# Editing a minibinder against a putative lichenan-specific phosphotransferase enzyme IIA component

The target was a putative lichenan-specific phosphotransferase enzyme IIA component from Eubacteriales.

Target sequence: MNEVDYQETAFQLILSAGNAKAMSFKAINLAKANKFEEAYKCLEEAEKELETVHSLQFGLIQKEAEGEKNDISVLLIHSQDHFMDSLLAKDMAKEFIQLYERMNKIEKIFGNL

Starting binder sequence: SFGYSPEELEFEFALFREVARVVGADAEVERLIARVRAGELDPFDGIQEMTELLRRRLAEKRRRQ

Co-folded model of the target and the binder:
Amino acid sequence: MNEVDYQETAFQLILSAGNAKAMSFKAINLAKANKFEEAYKCLEEAEKELETVHSLQFGLIQKEAEGEKNDISVLLIHSQDHFMDSLLAKDMAKEFIQLYERMNKIEKIFGNL
Amino acid sequence: SFGYSPEELEFEFALFREVARVVGADAEVERLIARVRAGELDPFDGIQEMTELLRRRLAEKRRRQ
Repeated sequence: MNEVDYQETAFQLILSAGNAKAMSFKAINLAKANKFEEAYKCLEEAEKELETVHSLQFGLIQKEAEGEKNDISVLLIHSQDHFMDSLLAKDMAKEFIQLYERMNKIEKIFGNL
Repeated sequence: SFGYSPEELEFEFALFREVARVVGADAEVERLIARVRAGELDPFDGIQEMTELLRRRLAEKRRRQ
């Protein structure tokens, strides 16, 4: 893989990870406002973003395992760290949406009493 | 509301600026960042707009090679 391929990969990771993290945070805030359909739509967008670039990251790992030398830059390192952070943010957003759904059901029960 | 710490948001901006510099979209990205900082644009929508913009510019650069 040449220098252009690594830069392109880093840029795509940066953009997808950044957008996925933003959508994950937005999903949490929508769930806090009891807008669960919108929250799940944002979560699906985050998941799609991360799936799009997951193979790019795995391709780099596989090429290194096959003995290919990579020109590693600070930008590429940061892009991979950002991708992993965004995966965690997405997983946590899913848990928070489910938590707020449960809280909404409990709140509706009290409102009926 | 749940969201970015100031440090996390500035890190996101720094990464997006690096992409913008390479594709020649500095002015456009800085305008979006300024709108987010002014509270005129939600940070989540701002990141989404920057992503869409920079993807277009990356695709244009690749076609010209």

All structures and outcomes described here were computed, and none was measured.

## Y4G/L15I/F16V

Binder Y4, in the N-terminal loop, lay against target A22 and F25 and hydrogen-bonded to the A22 backbone. In helix 1, binder L15 touched target I14 and H82, while F16 covered target I14, L15 and G18. With all three replaced, computed binding fell steeply. I15 kept the leucine's partners, but G4 and V16 made no steady contact. Losing both aromatic rings probably mattered, although the edits cannot be separated here.

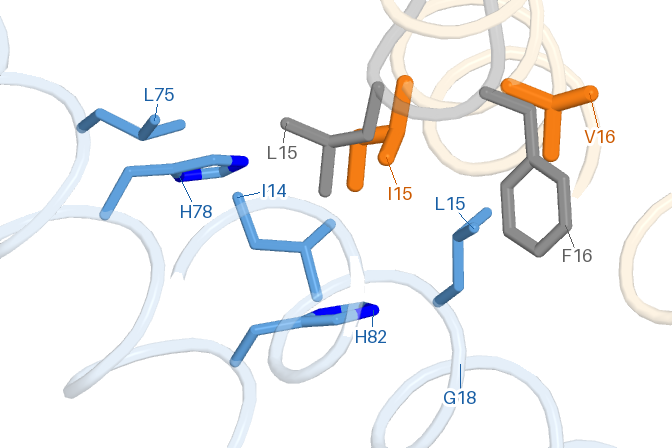
Binder L15I and F16V near target I14, L15, G18 and H82, with old side chains gray, new ones orange and target residues blue. Dashes in these pictures mark polar contacts in a single prediction; a bond that most other predictions lack is treated as absent in the text.

## Y4E

This variant changed only binder Y4, the partner of target A22 and F25. It was predicted to be deleterious. The glutamate formed a salt bridge with target K21 and still touched F25, but lost A22 and the backbone hydrogen bond. An exposed ion pair was apparently a poor exchange for a ring that buried surface and offered a hydroxyl.

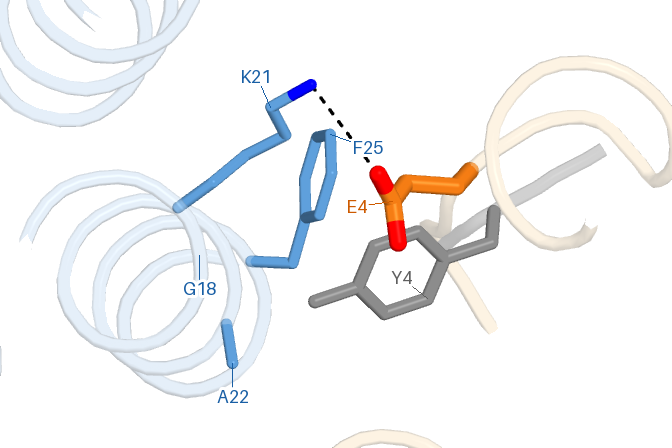
Binder Y4E with target G18, K21, A22 and F25.

## F44L

Binder F44, in helix 3, rested on target A22, F25 and K26. Leucine here lowered computed binding. It reached the same residues, but binder Y4 lost its packing against target A22, and binder Q48 traded target M23 for a hydrogen bond to K26. The broader ring may fill this patch better and keep its neighbours in place.

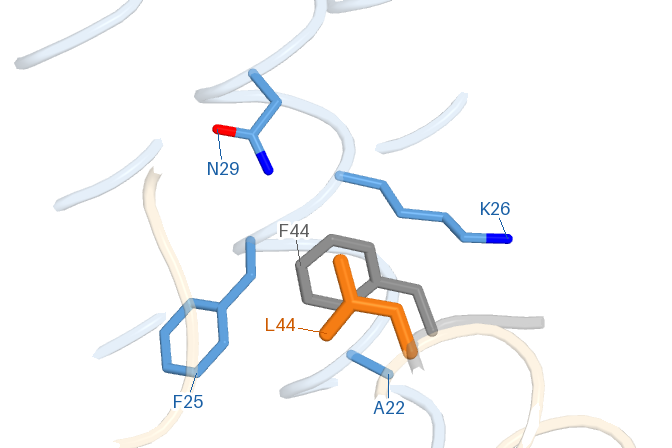
Binder F44L beside target A22, F25 and K26.

## R55I

Further along helix 3, binder R55 hydrogen-bonded to target S16 and formed a salt bridge with target E49. Isoleucine was predicted to be strongly deleterious, and the complex could not be modelled with confidence. A short hydrocarbon side chain can make neither polar interaction, which was the likely cause.

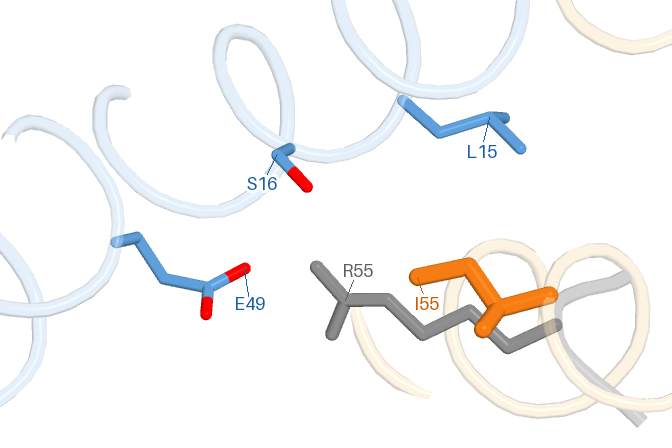
Binder R55I with target L15, S16 and E49.

## T51P

Binder T51 sat in the middle of helix 3, against target L15 and N19. Computed binding dropped sharply with proline, and no reliable placement of the binder emerged. Proline lacks the amide hydrogen that a helix needs, so it probably distorted the segment carrying much of the interface.

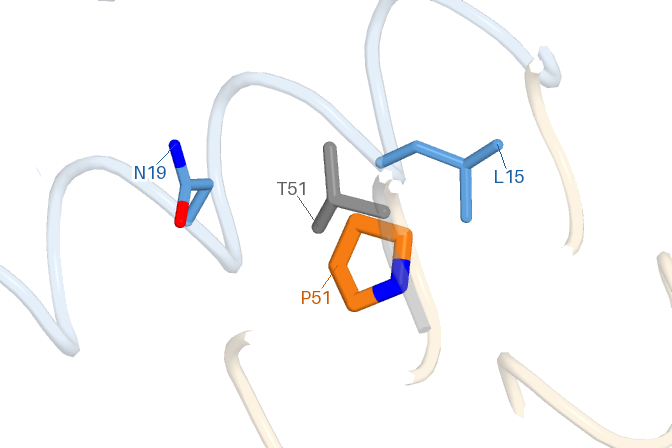
Binder T51P near target L15 and N19.

## L15V

Binder L15, which touched target I14 and H82, was shortened to valine. Computed binding went down. The valine met target H78 instead, as did binder F11. Valine probably lacked the reach for the original site, and its lower helix propensity may have added to the cost.

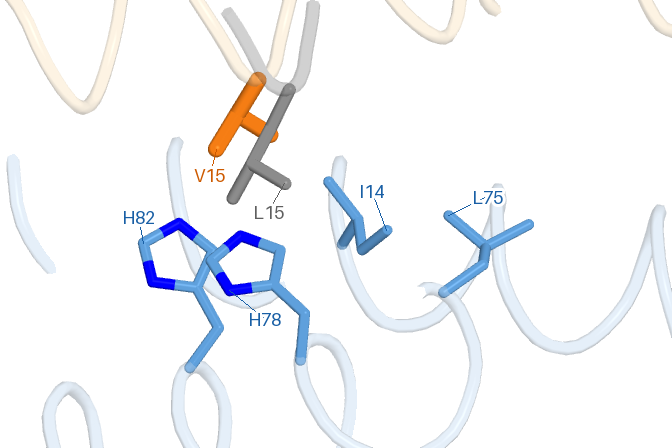
Binder L15V among target I14, L75, H78 and H82.

## F11R

Binder F11, in helix 1, had no steady contact with the target. Replacing it with arginine was predicted to be beneficial, and this variant became the best design so far. R11 made no steady contact either, so the contacts did not explain the gain. A charged side chain may simply suit this position better than an aromatic ring.

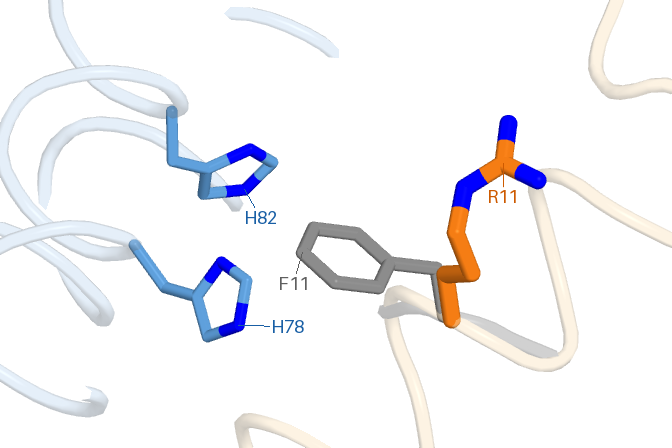
Binder F11R with target H78 and H82.

## V19L

On the F11R background, binder V19 in helix 1 nestled against target F11 and I14. Leucine sent computed binding far down. It additionally reached target L15 and L75, and other contacts appeared, including binder V23 with target F11. However, binder F16 lost target G18 and binder F44 lost target K26. The longer side chain may have wedged the proteins out of their close fit.

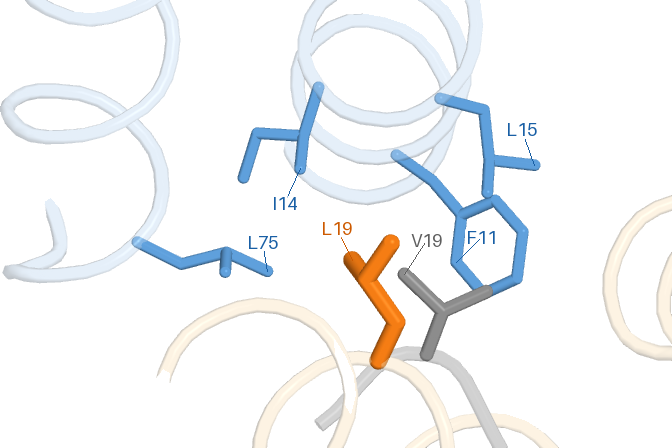
Binder V19L facing target F11, I14, L15 and L75.

## R55Q

Binder R55, the partner of target S16 and E49, next became glutamine. The predicted effect was severely deleterious. Q55 only grazed target L15, S16 and E49, while binder F16 and E18 lost target G18 and L75, respectively. Together with R55I, this suggested that the site needed arginine's length and positive charge, and that polarity alone was insufficient.

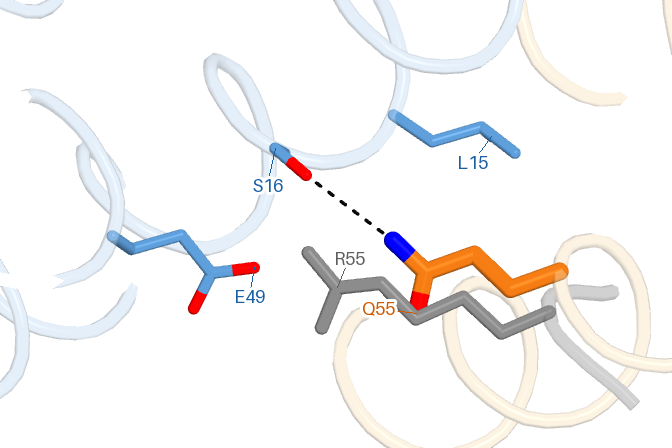
Binder R55Q beside target L15, S16 and E49.

## E8Y

Binder E8, in helix 1, only brushed target K21. With tyrosine there, computed binding fell a long way. Y8 leaned on target K21 and hydrogen-bonded to it and to D85, and binder Y4 and E12 also engaged K21. Meanwhile, binder F16 lost target G18 and binder E18 lost target L75. Added bulk at this end of the helix may have shifted the packing further along.

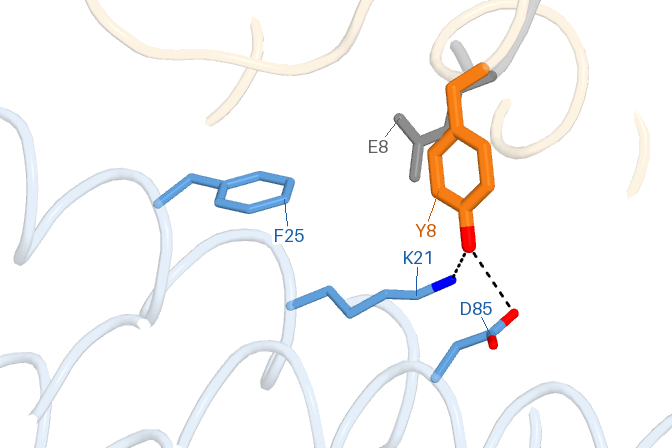
Binder E8Y with target K21, F25 and D85.

## G3P

Binder G3 lay in the N-terminal loop, in marginal contact with target F25. Proline was predicted to be deleterious, even though its ring settled against F25. Glycine permits backbone angles that proline cannot adopt, and the loop may have needed that freedom to seat F2 and Y4 comfortably.

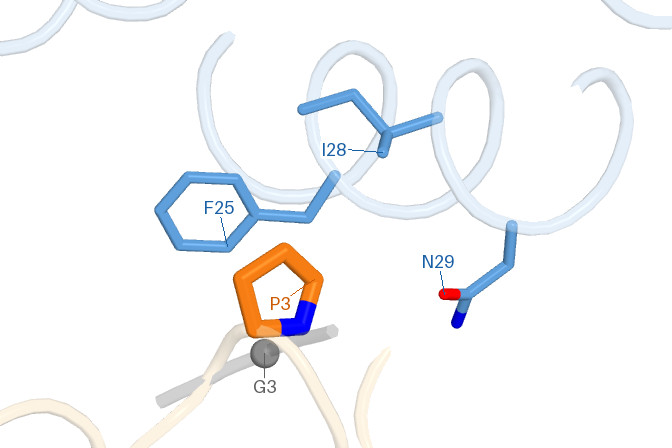
Binder G3P near target F25, I28 and N29.

## L15P/L54V/L58M

Binder L15 touched target I14 and H82, while in helix 3, L54 met target L15 and L58 met target F11. Changing them together greatly reduced computed binding. P15 kept only target H82, V54 retained target L15, and M58 spread across target E8, F11 and Q12. Binder E12 exchanged its hydrogen bond to target H82 for a salt bridge with K21, and binder D45 lost its salt bridge to target K26. Proline within helix 1 was a plausible culprit, but it was not tested alone.

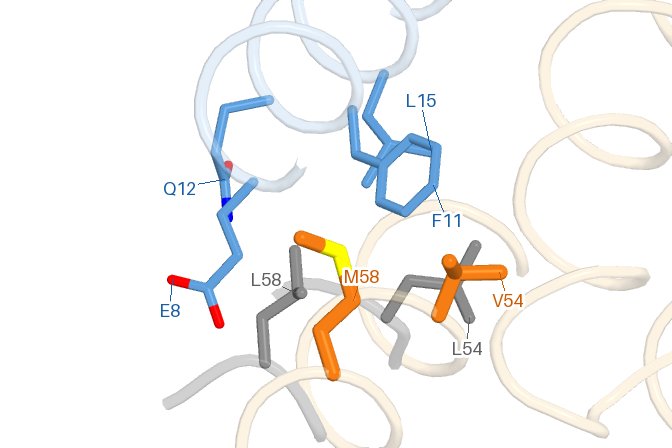
Binder L58M and L54V with target E8, F11, Q12 and L15.

## F2L/G3H/E18R

Binder F2 covered target F25 and I28, with a backbone hydrogen bond to N29. Binder G3 skimmed target F25, and E18 in helix 1 lay against target L75. The combination was predicted to be highly deleterious. L2 preserved the phenylalanine's contacts, H3 made no steady ones, and R18 just grazed target F11 and L75. Binder F16 again lost target G18. The smaller ring-free residue, the lost glycine or the charge reversal could each have contributed.

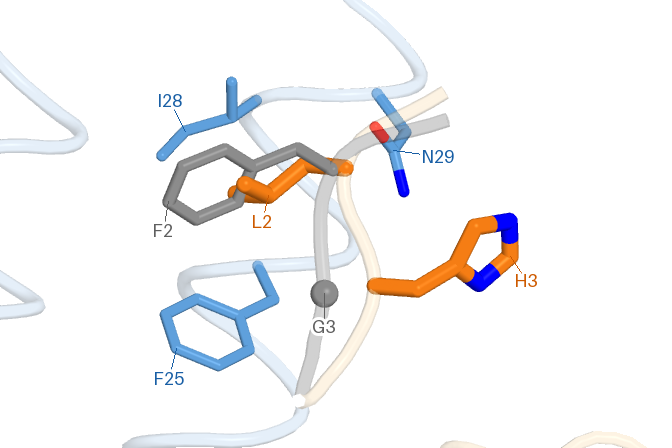
Binder F2L and G3H beside target F25, I28 and N29.

## S5T/V22P/G46A

Binder S5, in the N-terminal loop, and G46, in helix 3, had no steady target contacts. Binder V22, in the loop after helix 1, touched target F11. Computed binding went up, making this variant, which retained F11R, the best design so far. P22 still touched target F11, while T5 and A46 stayed clear of the interface. Proline may have stiffened the loop and alanine may have stabilized the helix, but no single edit could be credited.

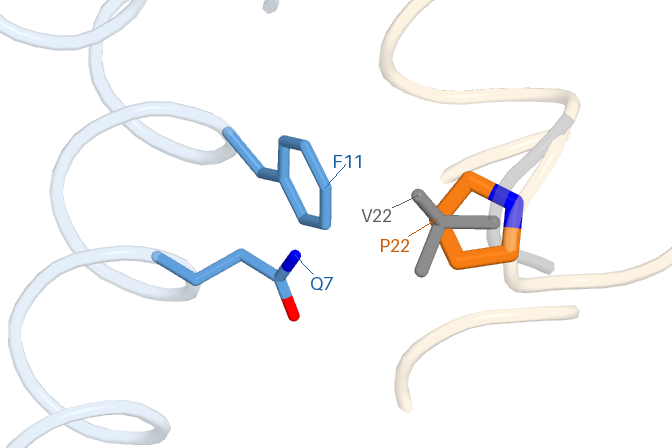
Binder V22P with target Q7 and F11.

## V19I

In the updated design, binder V19 touched target F11, I14 and L15. Isoleucine was predicted to be deleterious. It kept the same partners, but binder F16 lost target G18 and binder E18 lost target L75. As with V19L, one extra carbon seemed to be more than this site could comfortably hold.

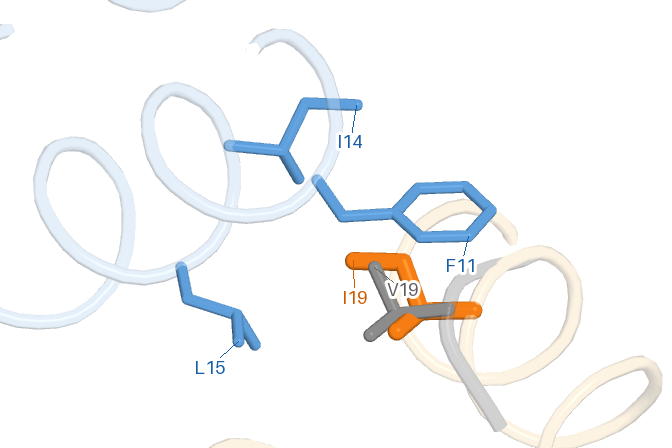
Binder V19I against target F11, I14 and L15.

## L54M

Binder L54, which rested against target L15, became methionine. Computed binding went down substantially. M54 still touched target L15, and binder R11 even gained a salt bridge with target D81, so the contacts did not account for the loss. Leucine's branched shape may have fitted better than a flexible, linear chain.

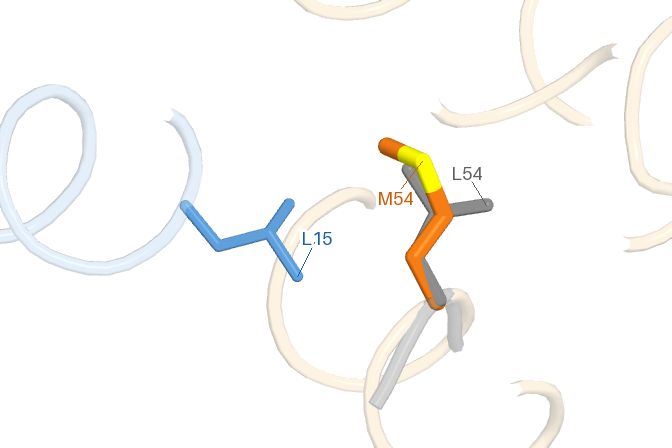
Binder L54M next to target L15.

## E18P

Binder E18 lay against target L75 from helix 1. Proline here was predicted to be very deleterious, leaving the binder's position on the target uncertain. As at position 51, it probably broke the helical hydrogen bonding, this time between the interface residues F16 and V19.

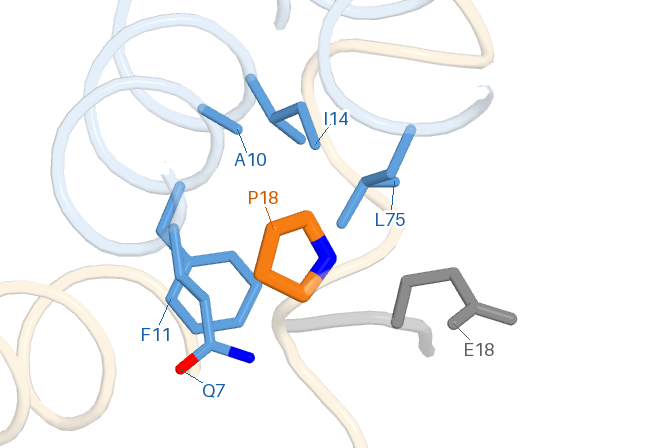
Binder E18P, laid onto the earlier design's pose, with target F11, I14 and L75.

## E52Q

Binder E52, in helix 3, made no steady contact with the target. Glutamine raised computed binding, and the edit joined the best design so far. Q52 made no steady contact either, but binder Q48, a helical turn away, gained a hydrogen bond to target E45. Removing a negative charge may have eased repulsion from the acidic patch of target E45 and E49.

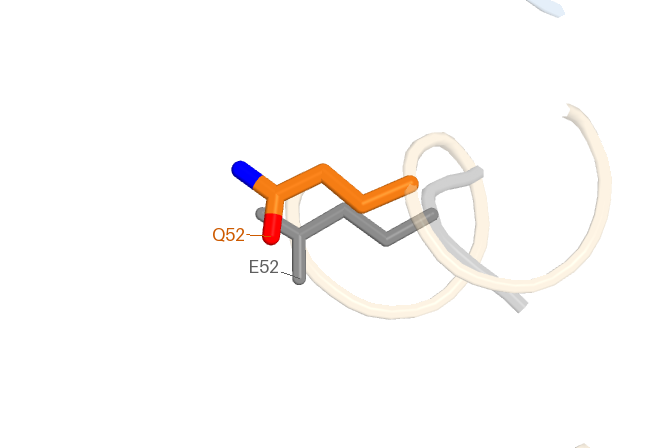
Binder E52Q, with no target residue close enough to be drawn.

## F44N/L54Q/R55T

Binder F44 sat on target A22, F25 and K26, L54 on target L15, and R55 bonded to target S16 and E49. Replacing all three caused a large fall in computed binding, and no dependable arrangement of the complex was found. Helix 3 had lost both nonpolar packing groups and a positive charge, which probably left too little to anchor it. Their separate shares could not be judged.

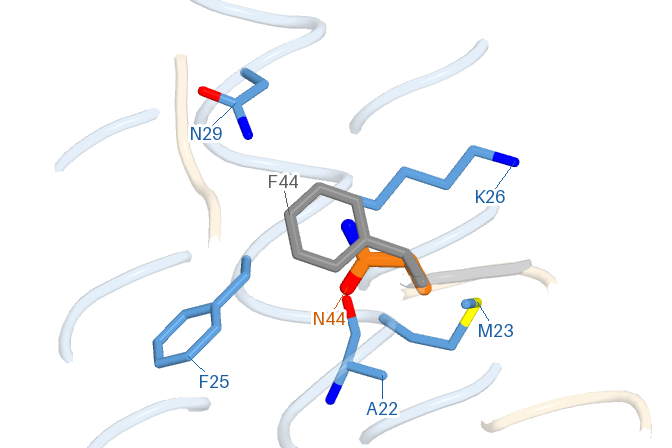
Binder F44N, laid onto the earlier design's pose, with target A22, F25 and K26.

## The final design and what the target favors

The best design overall carried S5T/F11R/V22P/G46A/E52Q. Its predicted binding was far better than that of the starting design, and its interface was modelled with confidence.

Final binder sequence: SFGYTPEELEREFALFREVARPVGADAEVERLIARVRAGELDPFDAIQEMTQLLRRRLAEKRRRQ

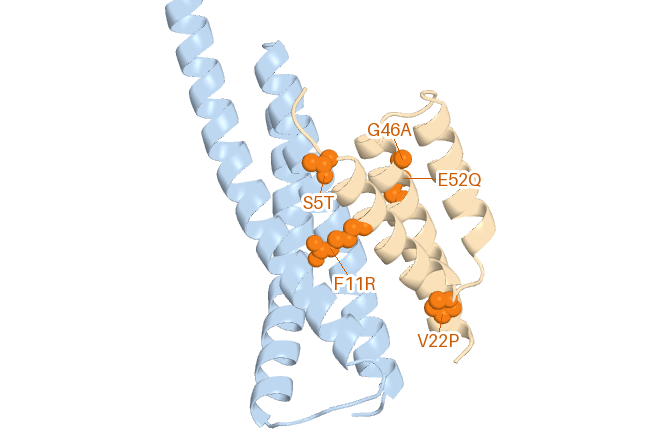
The final complex, with the target pale blue, the binder pale orange and side chains that differ from the start as orange spheres.

The predictions favored aromatic residues at binder Y4 and F44, over target A22 and F25. Binder F2 and F16 also placed rings on the target, although neither was changed alone. Around target F11, I14 and L15, exact size and shape seemed to matter, with leucine preferred at binder positions 15 and 54 and valine at 19. Binder P22, I47, T51 and L58 added further packing.

Among polar contacts, the clearest predicted preference was for arginine at binder position 55, reaching target S16 and E49. The final model also paired binder E12 with target H82, D45 with target K26, and Q48 with target E45.

The predictions disfavored proline within the helices or in place of binder G3, extra bulk at position 19, and tyrosine at 8, even when new contacts formed. They favored keeping the central contacts intact and adjusting their surroundings, with arginine at binder position 11, a neutral glutamine at 52, and S5T/V22P/G46A taken together.